# Reading a cytochrome interface through single swaps

The target is a C-type cytochrome from Alphaproteobacteria, possibly one domain of a larger protein, and the binder is an 81-residue minibinder. Every structure and binding effect described here is a computed prediction and may be mistaken.

Target sequence: MPLAERIKLCGACHGEDGNSRTPNIPSLAGQPEFFLVNQLFLFREGVRKVPGMSELTAGLKDDDLVALAKHFAALEAKPSKEAIDPASAKRGAALAEPMRCASCHLPSLTGQEQMPRLAKQRIDYLIHSMTQFRDDARSGADTQMSNVLIGVSDDDIAALAHYASSR

Starting design: MTEQEVKQKAAEFRPEFIKRLNAALAKNGGKMLSEDTGRRLVVGAVQEMMKKYNAKIPALFIFIEEFKKIYKEWQDEVKAQ

Predicted structure:
């Protein structure tokens, strides 16, 4: 399958411009290239399993992973269309400071290397992903994120998600 | 990391990786590991090496090739017993 056709398949869920408007489907635009390669690698190798993603990544060659990652990494990240609750975002900012989210994800929360961009990501996806890390429900996941989120309440996760998405 | 450095580090880790494979085999009653278990052990070793050496994207694909080779050699050796 040509690269252009694969990009269209990804865009059907993740947005043609890489900015998702589909519940619980993450935006890929502007993600660090290494993060995207690593996630596609985990899906292809069957270590990370998500219906739809596992099937679409099966059999991708190394060059396919790199080419797809380069394409979406070069796209412009745009704000989520989800409504930000300003009170939740303010509370999330106060939580994120002592948790040191910026030390790995950068002060702008734009991410680096294998640490994803959190800024402008869908709120619902951030909540789902952090909940999975906290509950150790995501195979192949970085144990450091699971450790950071130990004991963090659902309300705090929601606040962090509003904060991160608003950036 | 150069390709040669990646191969060297994989070779250095081979004894520990084999030890993990043998432990998994024993836990499985001496029966060959399922494909899923094998994949997780191989990818786990790759991720450990990537983290240990703060390695970049090209190393990822070399490490996976090296650990898959070691895994295949181990499987063949076990089956020959």
């Amino acid at each position: 399958m040509p690269l252009a056709e694969r990009i269209k398949l990804c865009g059907a869920c993740h947005g043609e411009d890489g900015n998702s408007r589909t519940p619980n489907i993450p935006s890929l635009a502007g993600q660090p290239e290494f993060f995207l390669v690593n996630q596609l690698f985990l899906f292809r190798e069957g270590v990370r399993k998500v219906p739809g993603m596992s099937e679409l990544t099966a059999g991708l060659k190394d060059d396919d992973l790199v080419a797809l990652a380069k394409h979406f990494a070069a796209l412009e990240a745009k704000p989520s269309k989800e409504a930000i609750d300003p009170a939740s975002a303010k509370r999330g900012a106060a939580l994120a400071e002592p948790m040191r989210c910026a030390s790995c994800h950068l002060p702008s929360l734009t991410g680096q290397e294998q640490m994803p961009r959190l800024a402008k990501q869908r709120i619902d996806y951030l909540i789902h992903s952090m909940t999975q890390f906290r509950d150790d429900a995501r195979s192949g996941a970085d144990t450091q994120m699971s450790n950071v989120l130990i004991g963090v309440s659902d309300d705090d996760i929601a606040a962090l998600a509003h904060y991160a998405s608003s950036r | 990391m150069t390709e040669q450095e990646v191969k060297q580090k994989a070779a250095e880790f081979r004894p520990e990786f084999i030890k993990r494979l043998n432990a998994a085999l024993a836990k499985n009653g001496g029966k060959m590991l399922s494909e899923d278990t094998g994949r997780r052990l191989v990818v786990g070793a790759v991720q450990e090496m990537m983290k240990k050496y703060n390695a970049k994207i090209p190393a990822l694909f070399i490490f996976i090739e090296e650990f898959k080779k070691i895994y295949k050699e181990w499987q063949d050796e076990v089956k020959a017993q």

The binder meets the target with its second and third helices and the loop between them. Its Val43, Met50, Ile57, Leu60, Phe61 and Ile64 lie against a surface that includes the target's Phe34, Val37, Phe41 and Val47. The binder's Asp36, Lys56 and Lys68 form salt bridges with the target's Lys49, Glu113 and Glu45, respectively. Its Arg39 and Arg40 hydrogen-bond to the backbone of the target's Glu45 and Val47, though both sit near the like-charged Lys49.

Each step makes one swap in the binder and compares the result with the incumbent, the best design so far.

## 1. Val43Asp

The binder's Val43, in helix 2, rests against the target's Glu45 and Val47. Computed against the starting design, Val43Asp is strongly negative for binding. The variant has no reliable docked position. Aspartate probably fails because it puts a negative charge beside Glu45 and offers Val47 little nonpolar surface.

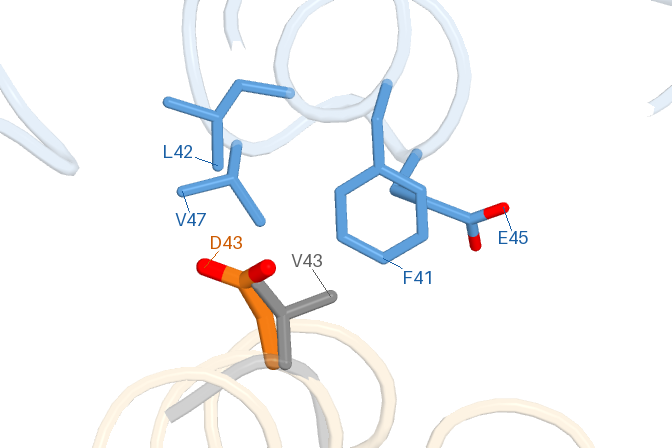
Val43Asp laid onto the earlier design's pose near the target's Phe41, Leu42, Glu45 and Val47, with the old side chain gray, the new one orange and target residues blue. In every panel, a dashed line is a polar contact in that particular model; the text follows the consensus of the predictions, so the two can differ.

## 2. Ile57Ser

In helix 3, the binder's Ile57 nestles against the target's Glu33, Phe34 and Val37. The predicted effect of Ile57Ser on binding is detrimental. Serine only grazes Phe34 and Val37, and is likely too small and polar to cover this hydrophobic patch.

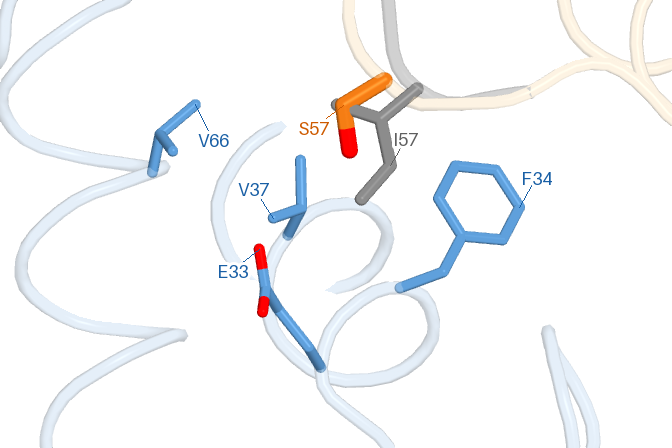
Ile57Ser with the target's Glu33, Phe34, Val37 and Val66.

## 3. Met49Gln

The binder's Met49 sits in helix 2 without any lasting contact with the target. With Met49Gln, the design is predicted to outperform the incumbent, and the swap is carried forward. Glutamine makes no regular contact either, so the interface does not explain the gain. A polar side chain may simply suit this spot on the binder.

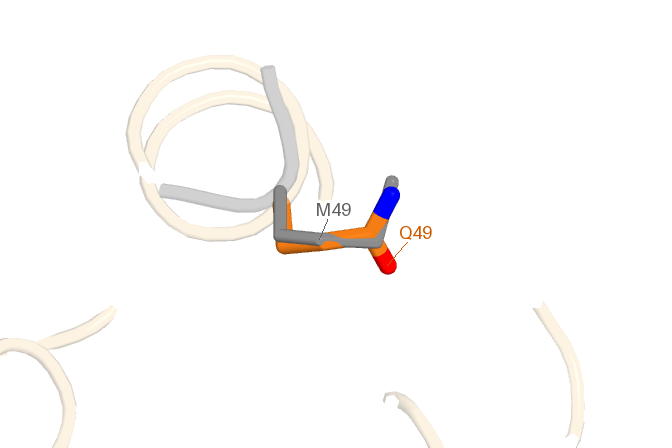
Met49Gln, with no target residue close enough to draw.

## 4. Asp36Asn

Asp36, in the binder's helix 2, forms a salt bridge with the target's Lys49. Set against the incumbent, Asp36Asn computes as negative for binding. Asparagine still hydrogen-bonds to the lysine but carries no charge. That charge probably matters here, where the binder's Arg39 and Arg40 bring more positive charge close to Lys49.

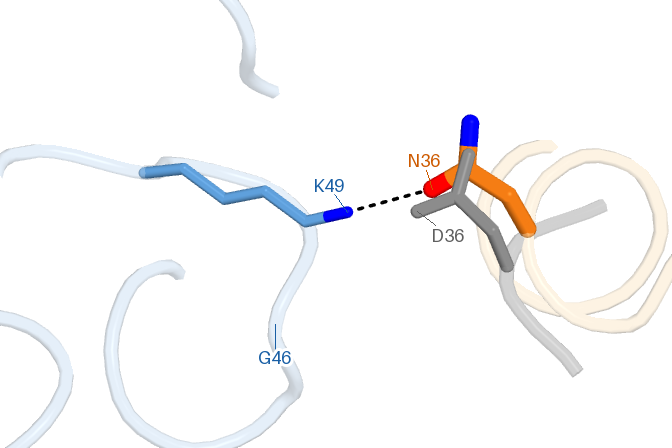
Asp36Asn with the target's Gly46 and Lys49.

## 5. Ile57Met

This swap returns to the binder's Ile57 and its contacts with the target's Glu33, Phe34 and Val37. The modelled effect of Ile57Met on binding is severely detrimental. Methionine touches the same residues, so contacts alone cannot account for the drop. Taken with the serine result, this suggests the site favors isoleucine's compact, branched shape as well as its hydrophobicity.

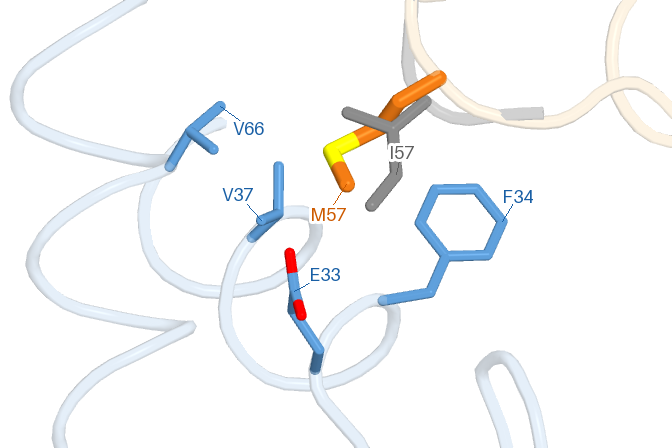
Ile57Met with the target's Glu33, Phe34, Val37 and Val66.

## 6. Lys68Tyr

The binder's Lys68, in helix 3, makes a salt bridge with the target's Glu45. In the prediction, Lys68Tyr underperforms the incumbent by a wide margin.

Tyrosine lies against Glu45 and hydrogen-bonds to it. Elsewhere, the binder's Ile64 loses touch with Glu45, while its Arg40 picks up a hydrogen bond to the backbone of the target's Val47. A bulky neutral ring appears to be a poor replacement for a flexible positive charge.

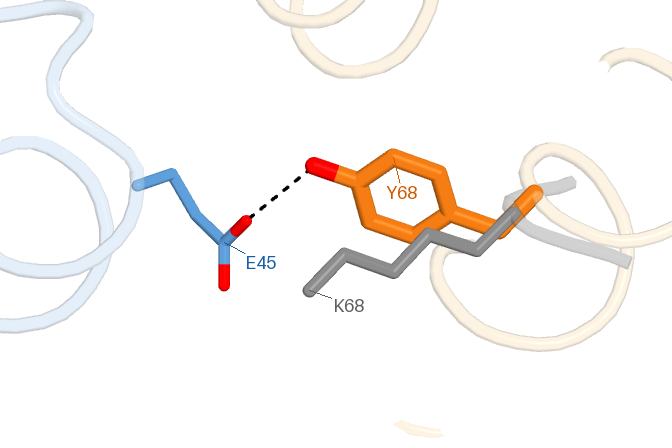
Lys68Tyr with the target's Glu45.

## 7. Glu65Arg

Glu65, in the binder's helix 3, has no consistent partner on the target. Computed against the incumbent, Glu65Arg is positive for binding, so it joins Met49Gln in the design. Arginine finds no partner either, leaving the gain unexplained by contacts. One possibility is that reversing the charge suits a target surface bearing acidic residues such as Glu45 and Asp62.

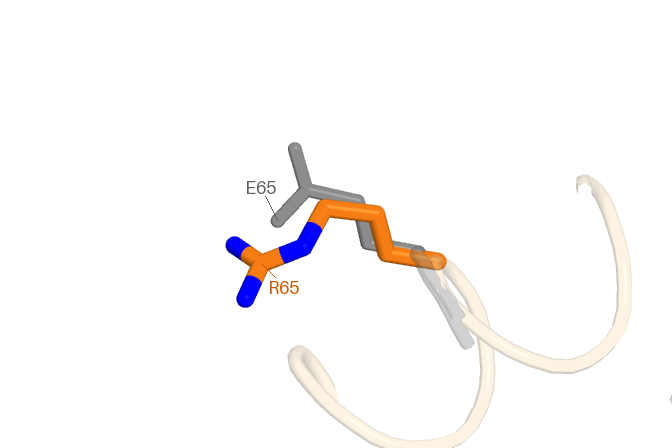
Glu65Arg, with no target residue near enough to show.

## 8. Val46Leu

The binder's Val46, in helix 2, just brushes the target's Phe41. The effect of Val46Leu on binding is predicted to be unfavorable. Leucine makes fuller contact with Phe41, but the binder's Val43 and Ile64 both come away from the target's Glu45. The larger side chain may gain its own contact by displacing its neighbors.

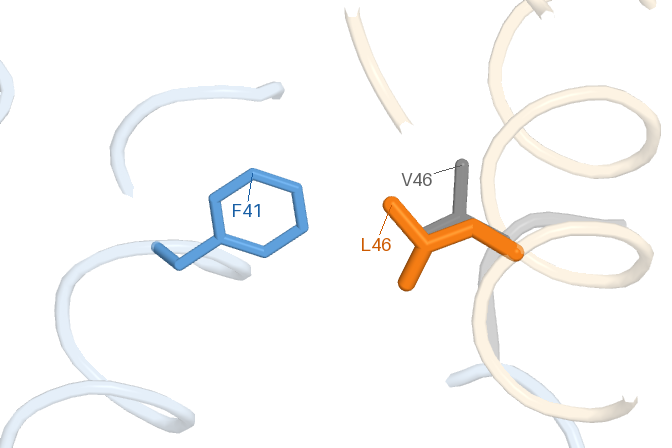
Val46Leu with the target's Phe41.

## 9. Lys51His

Lys51, in the binder's helix 2, forms no persistent contact with the target. Lys51His is predicted to roughly match the incumbent and is not kept. Histidine also stays unengaged, which suggests that neither side chain contributes much to the interface.

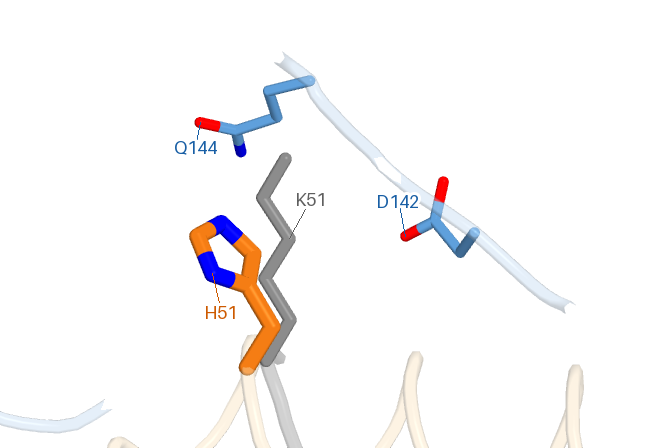
Lys51His with the target's Asp142 and Gln144.

## 10. Gln47Tyr

In helix 2, the binder's Gln47 lightly touches the target's Asn38, Leu42 and Ala141. Compared with the incumbent, Gln47Tyr computes as strongly negative for binding.

Tyrosine hydrogen-bonds to Asn38 and presses against the target's Asn38, Phe41 and Ala141, while the binder's Val43 and Phe61 also reach Phe41. However, the binder's Lys56 loses the target's Glu113, Ile57 loses Glu33, and Phe61 loses Val37. The ring seems to shift the whole fit, trading established contacts for new ones.

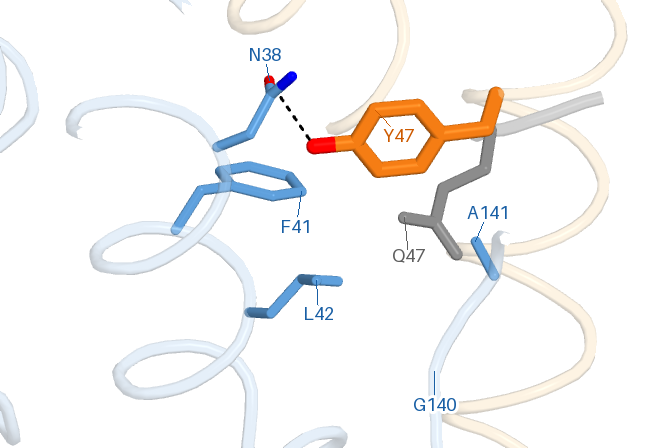
Gln47Tyr with the target's Asn38, Phe41, Leu42, Gly140 and Ala141.

## 11. Ala55Val

The binder's Ala55 lies in the loop between helices 2 and 3, in glancing contact with the target's Phe34. The predicted effect of Ala55Val on binding is heavily detrimental. No dependable arrangement of the complex emerges, so there are no new contacts to interpret. Valine's branched side chain may crowd the loop or change how it sets the helices.

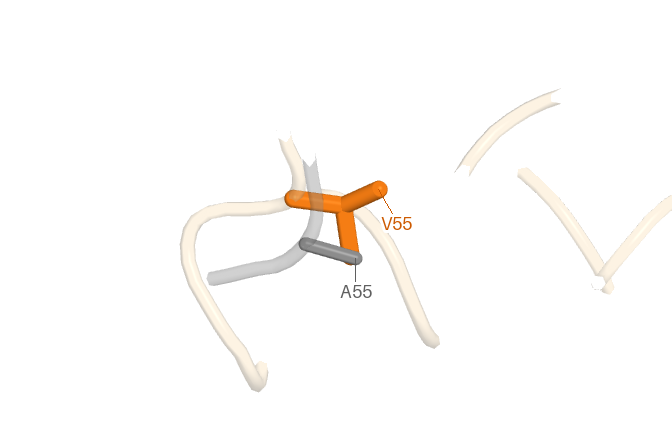
Ala55Val, with no target residue within drawing range.

## 12. Arg40Leu

Arg40, in the binder's helix 2, hydrogen-bonds to the backbone of the target's Val47 while sitting near the positive Lys49. The Arg40Leu variant is expected to underperform the incumbent. Leucine removes the like-charge pairing and leans on Val47, but its side chain cannot donate a hydrogen bond. That bond is apparently worth more than the repulsion costs.

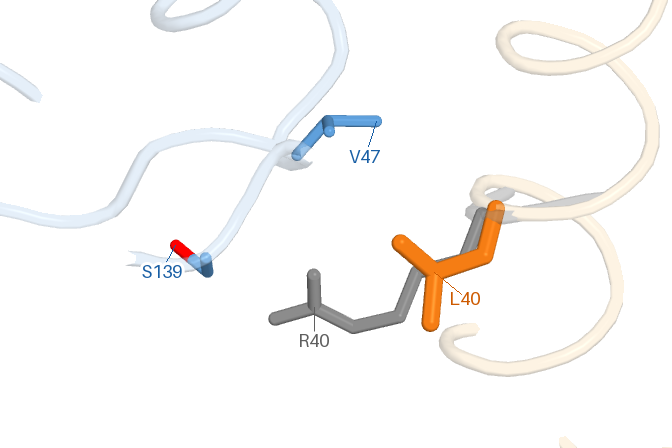
Arg40Leu with the target's Val47 and Ser139.

## 13. Gly44Val

The binder's Gly44, in helix 2, makes no sustained contact with the target. Modelled against the incumbent, Gly44Val is negative for binding. Valine adds no contact, and the binder's Arg40 is no longer close to the target's Lys49. Neither observation explains the loss, though extra bulk might disturb how the helix sits.

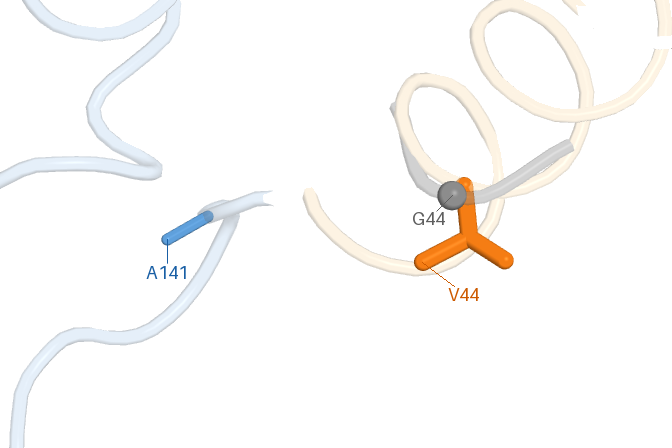
Gly44Val with the target's Ala141.

## 14. Gln47Asn

Here the swap is again at the binder's Gln47, which skims the target's Asn38, Leu42 and Ala141. The computed effect of Gln47Asn on binding is detrimental. Asparagine keeps faint contact with Asn38 and Leu42 but no longer reaches Ala141. Alongside the tyrosine result, this suggests glutamine has a useful reach without too much bulk.

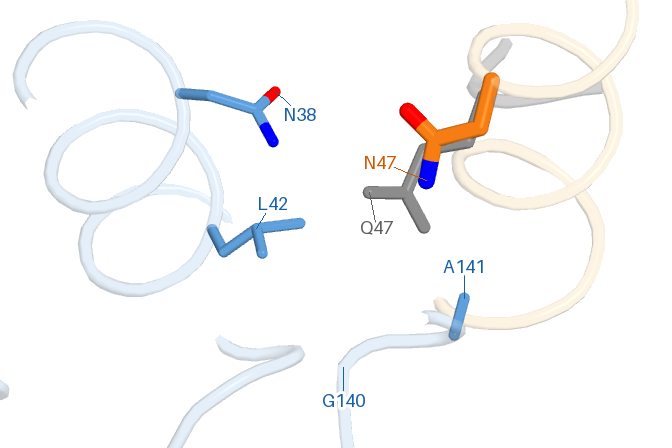
Gln47Asn with the target's Asn38, Leu42, Gly140 and Ala141.

## 15. Lys68Asn

The binder's Lys68 is the salt-bridge partner of the target's Glu45. With Lys68Asn, the design is predicted to fall behind the incumbent. Asparagine does not engage the target, and although the binder's Arg39 now forms a salt bridge with Glu45, this does not make up the difference. Both neutral replacements lose ground, pointing to a preference for a long, positive side chain here.

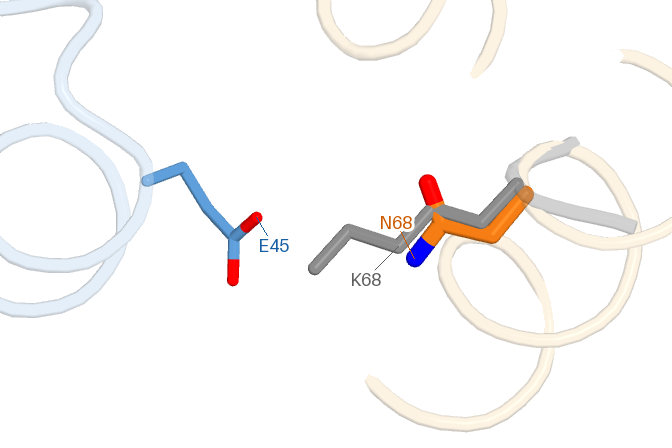
Lys68Asn with the target's Glu45.

## 16. Lys56Glu

In the binder's loop, Lys56 forms a salt bridge with the target's Glu113. Computed against the incumbent, Lys56Glu is essentially flat for binding and is not carried forward. The bridge disappears and glutamate finds no new partner. This pair probably contributes little, as is common for salt bridges exposed to water.

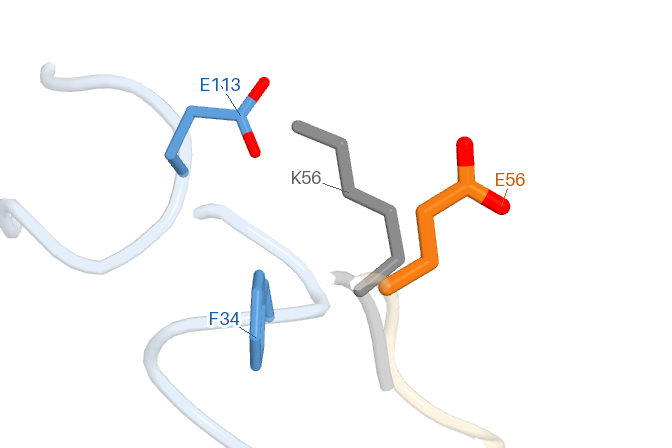
Lys56Glu with the target's Phe34 and Glu113.

## 17. Ile64Asn

The binder's Ile64, in helix 3, sits against the target's Phe41 and Glu45. The predicted effect of Ile64Asn on binding is favorable, and the variant becomes the incumbent. Asparagine keeps the Phe41 contact and gives up Glu45, while the binder's Val43 now reaches Phe41 too. A polar side chain may be more comfortable beside the charged Glu45 and may let helix 2 settle closer.

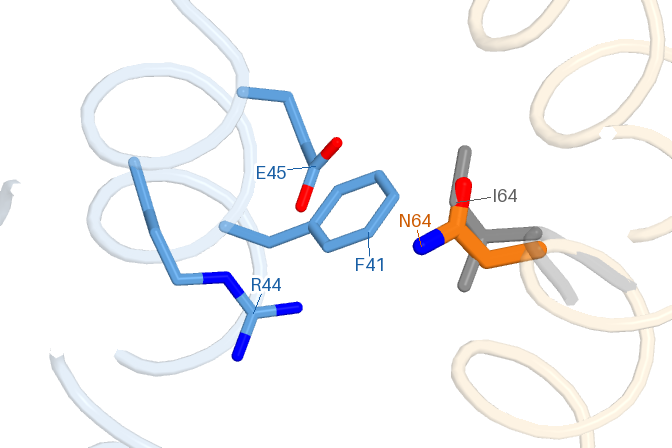
Ile64Asn with the target's Phe41, Arg44 and Glu45.

## The final design

The best design combines Met49Gln, Glu65Arg and Ile64Asn. It is predicted to bind far better than the start, with a confidently modelled interface. Most starting contacts remain, and the binder's Gln47 now hydrogen-bonds to the target's Asn38.

Final sequence: MTEQEVKQKAAEFRPEFIKRLNAALAKNGGKMLSEDTGRRLVVGAVQEQMKKYNAKIPALFIFNREFKKIYKEWQDEVKAQ

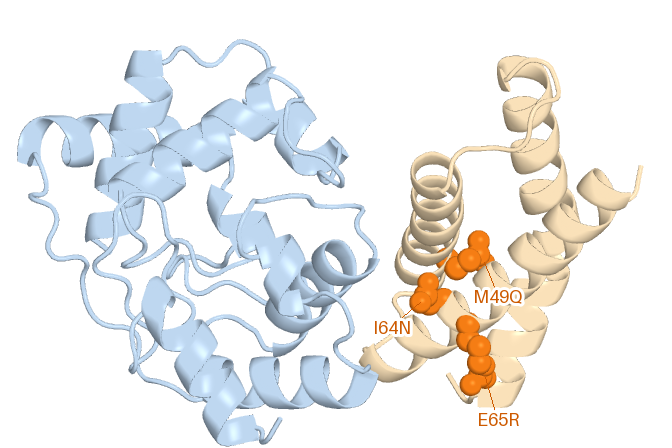
The final complex, with the target pale blue, the binder pale orange and the side chains that differ from the start shown as orange spheres.

## What this target wants

The predictions favor closely fitted nonpolar side chains over the target's Phe34, Val37, Phe41 and Val47. On the binder, that means a small hydrophobic valine at 43 and a branched isoleucine at 57. Met50, Leu60 and Phe61 complete this surface, although they were never varied.

Around it, they favor a negative binder residue at 36 facing the target's Lys49 and a positive one at 68 facing Glu45. Arginine at binder position 40 supplies a hydrogen bond to the target's backbone, glutamine suits 47, and asparagine is preferred to isoleucine at 64. Gln49 and Arg65 are predicted to help without direct contact, while binder positions 51 and 56 tolerate the swaps tried.

The predictions argue against an acid at binder position 43, neutral replacements at 36 and 68, and extra bulk at 44, 46, 47 or 55. On this surface, a larger side chain that gains contacts can still lower predicted binding, so each swap needs to be judged by what happens to its neighbors too.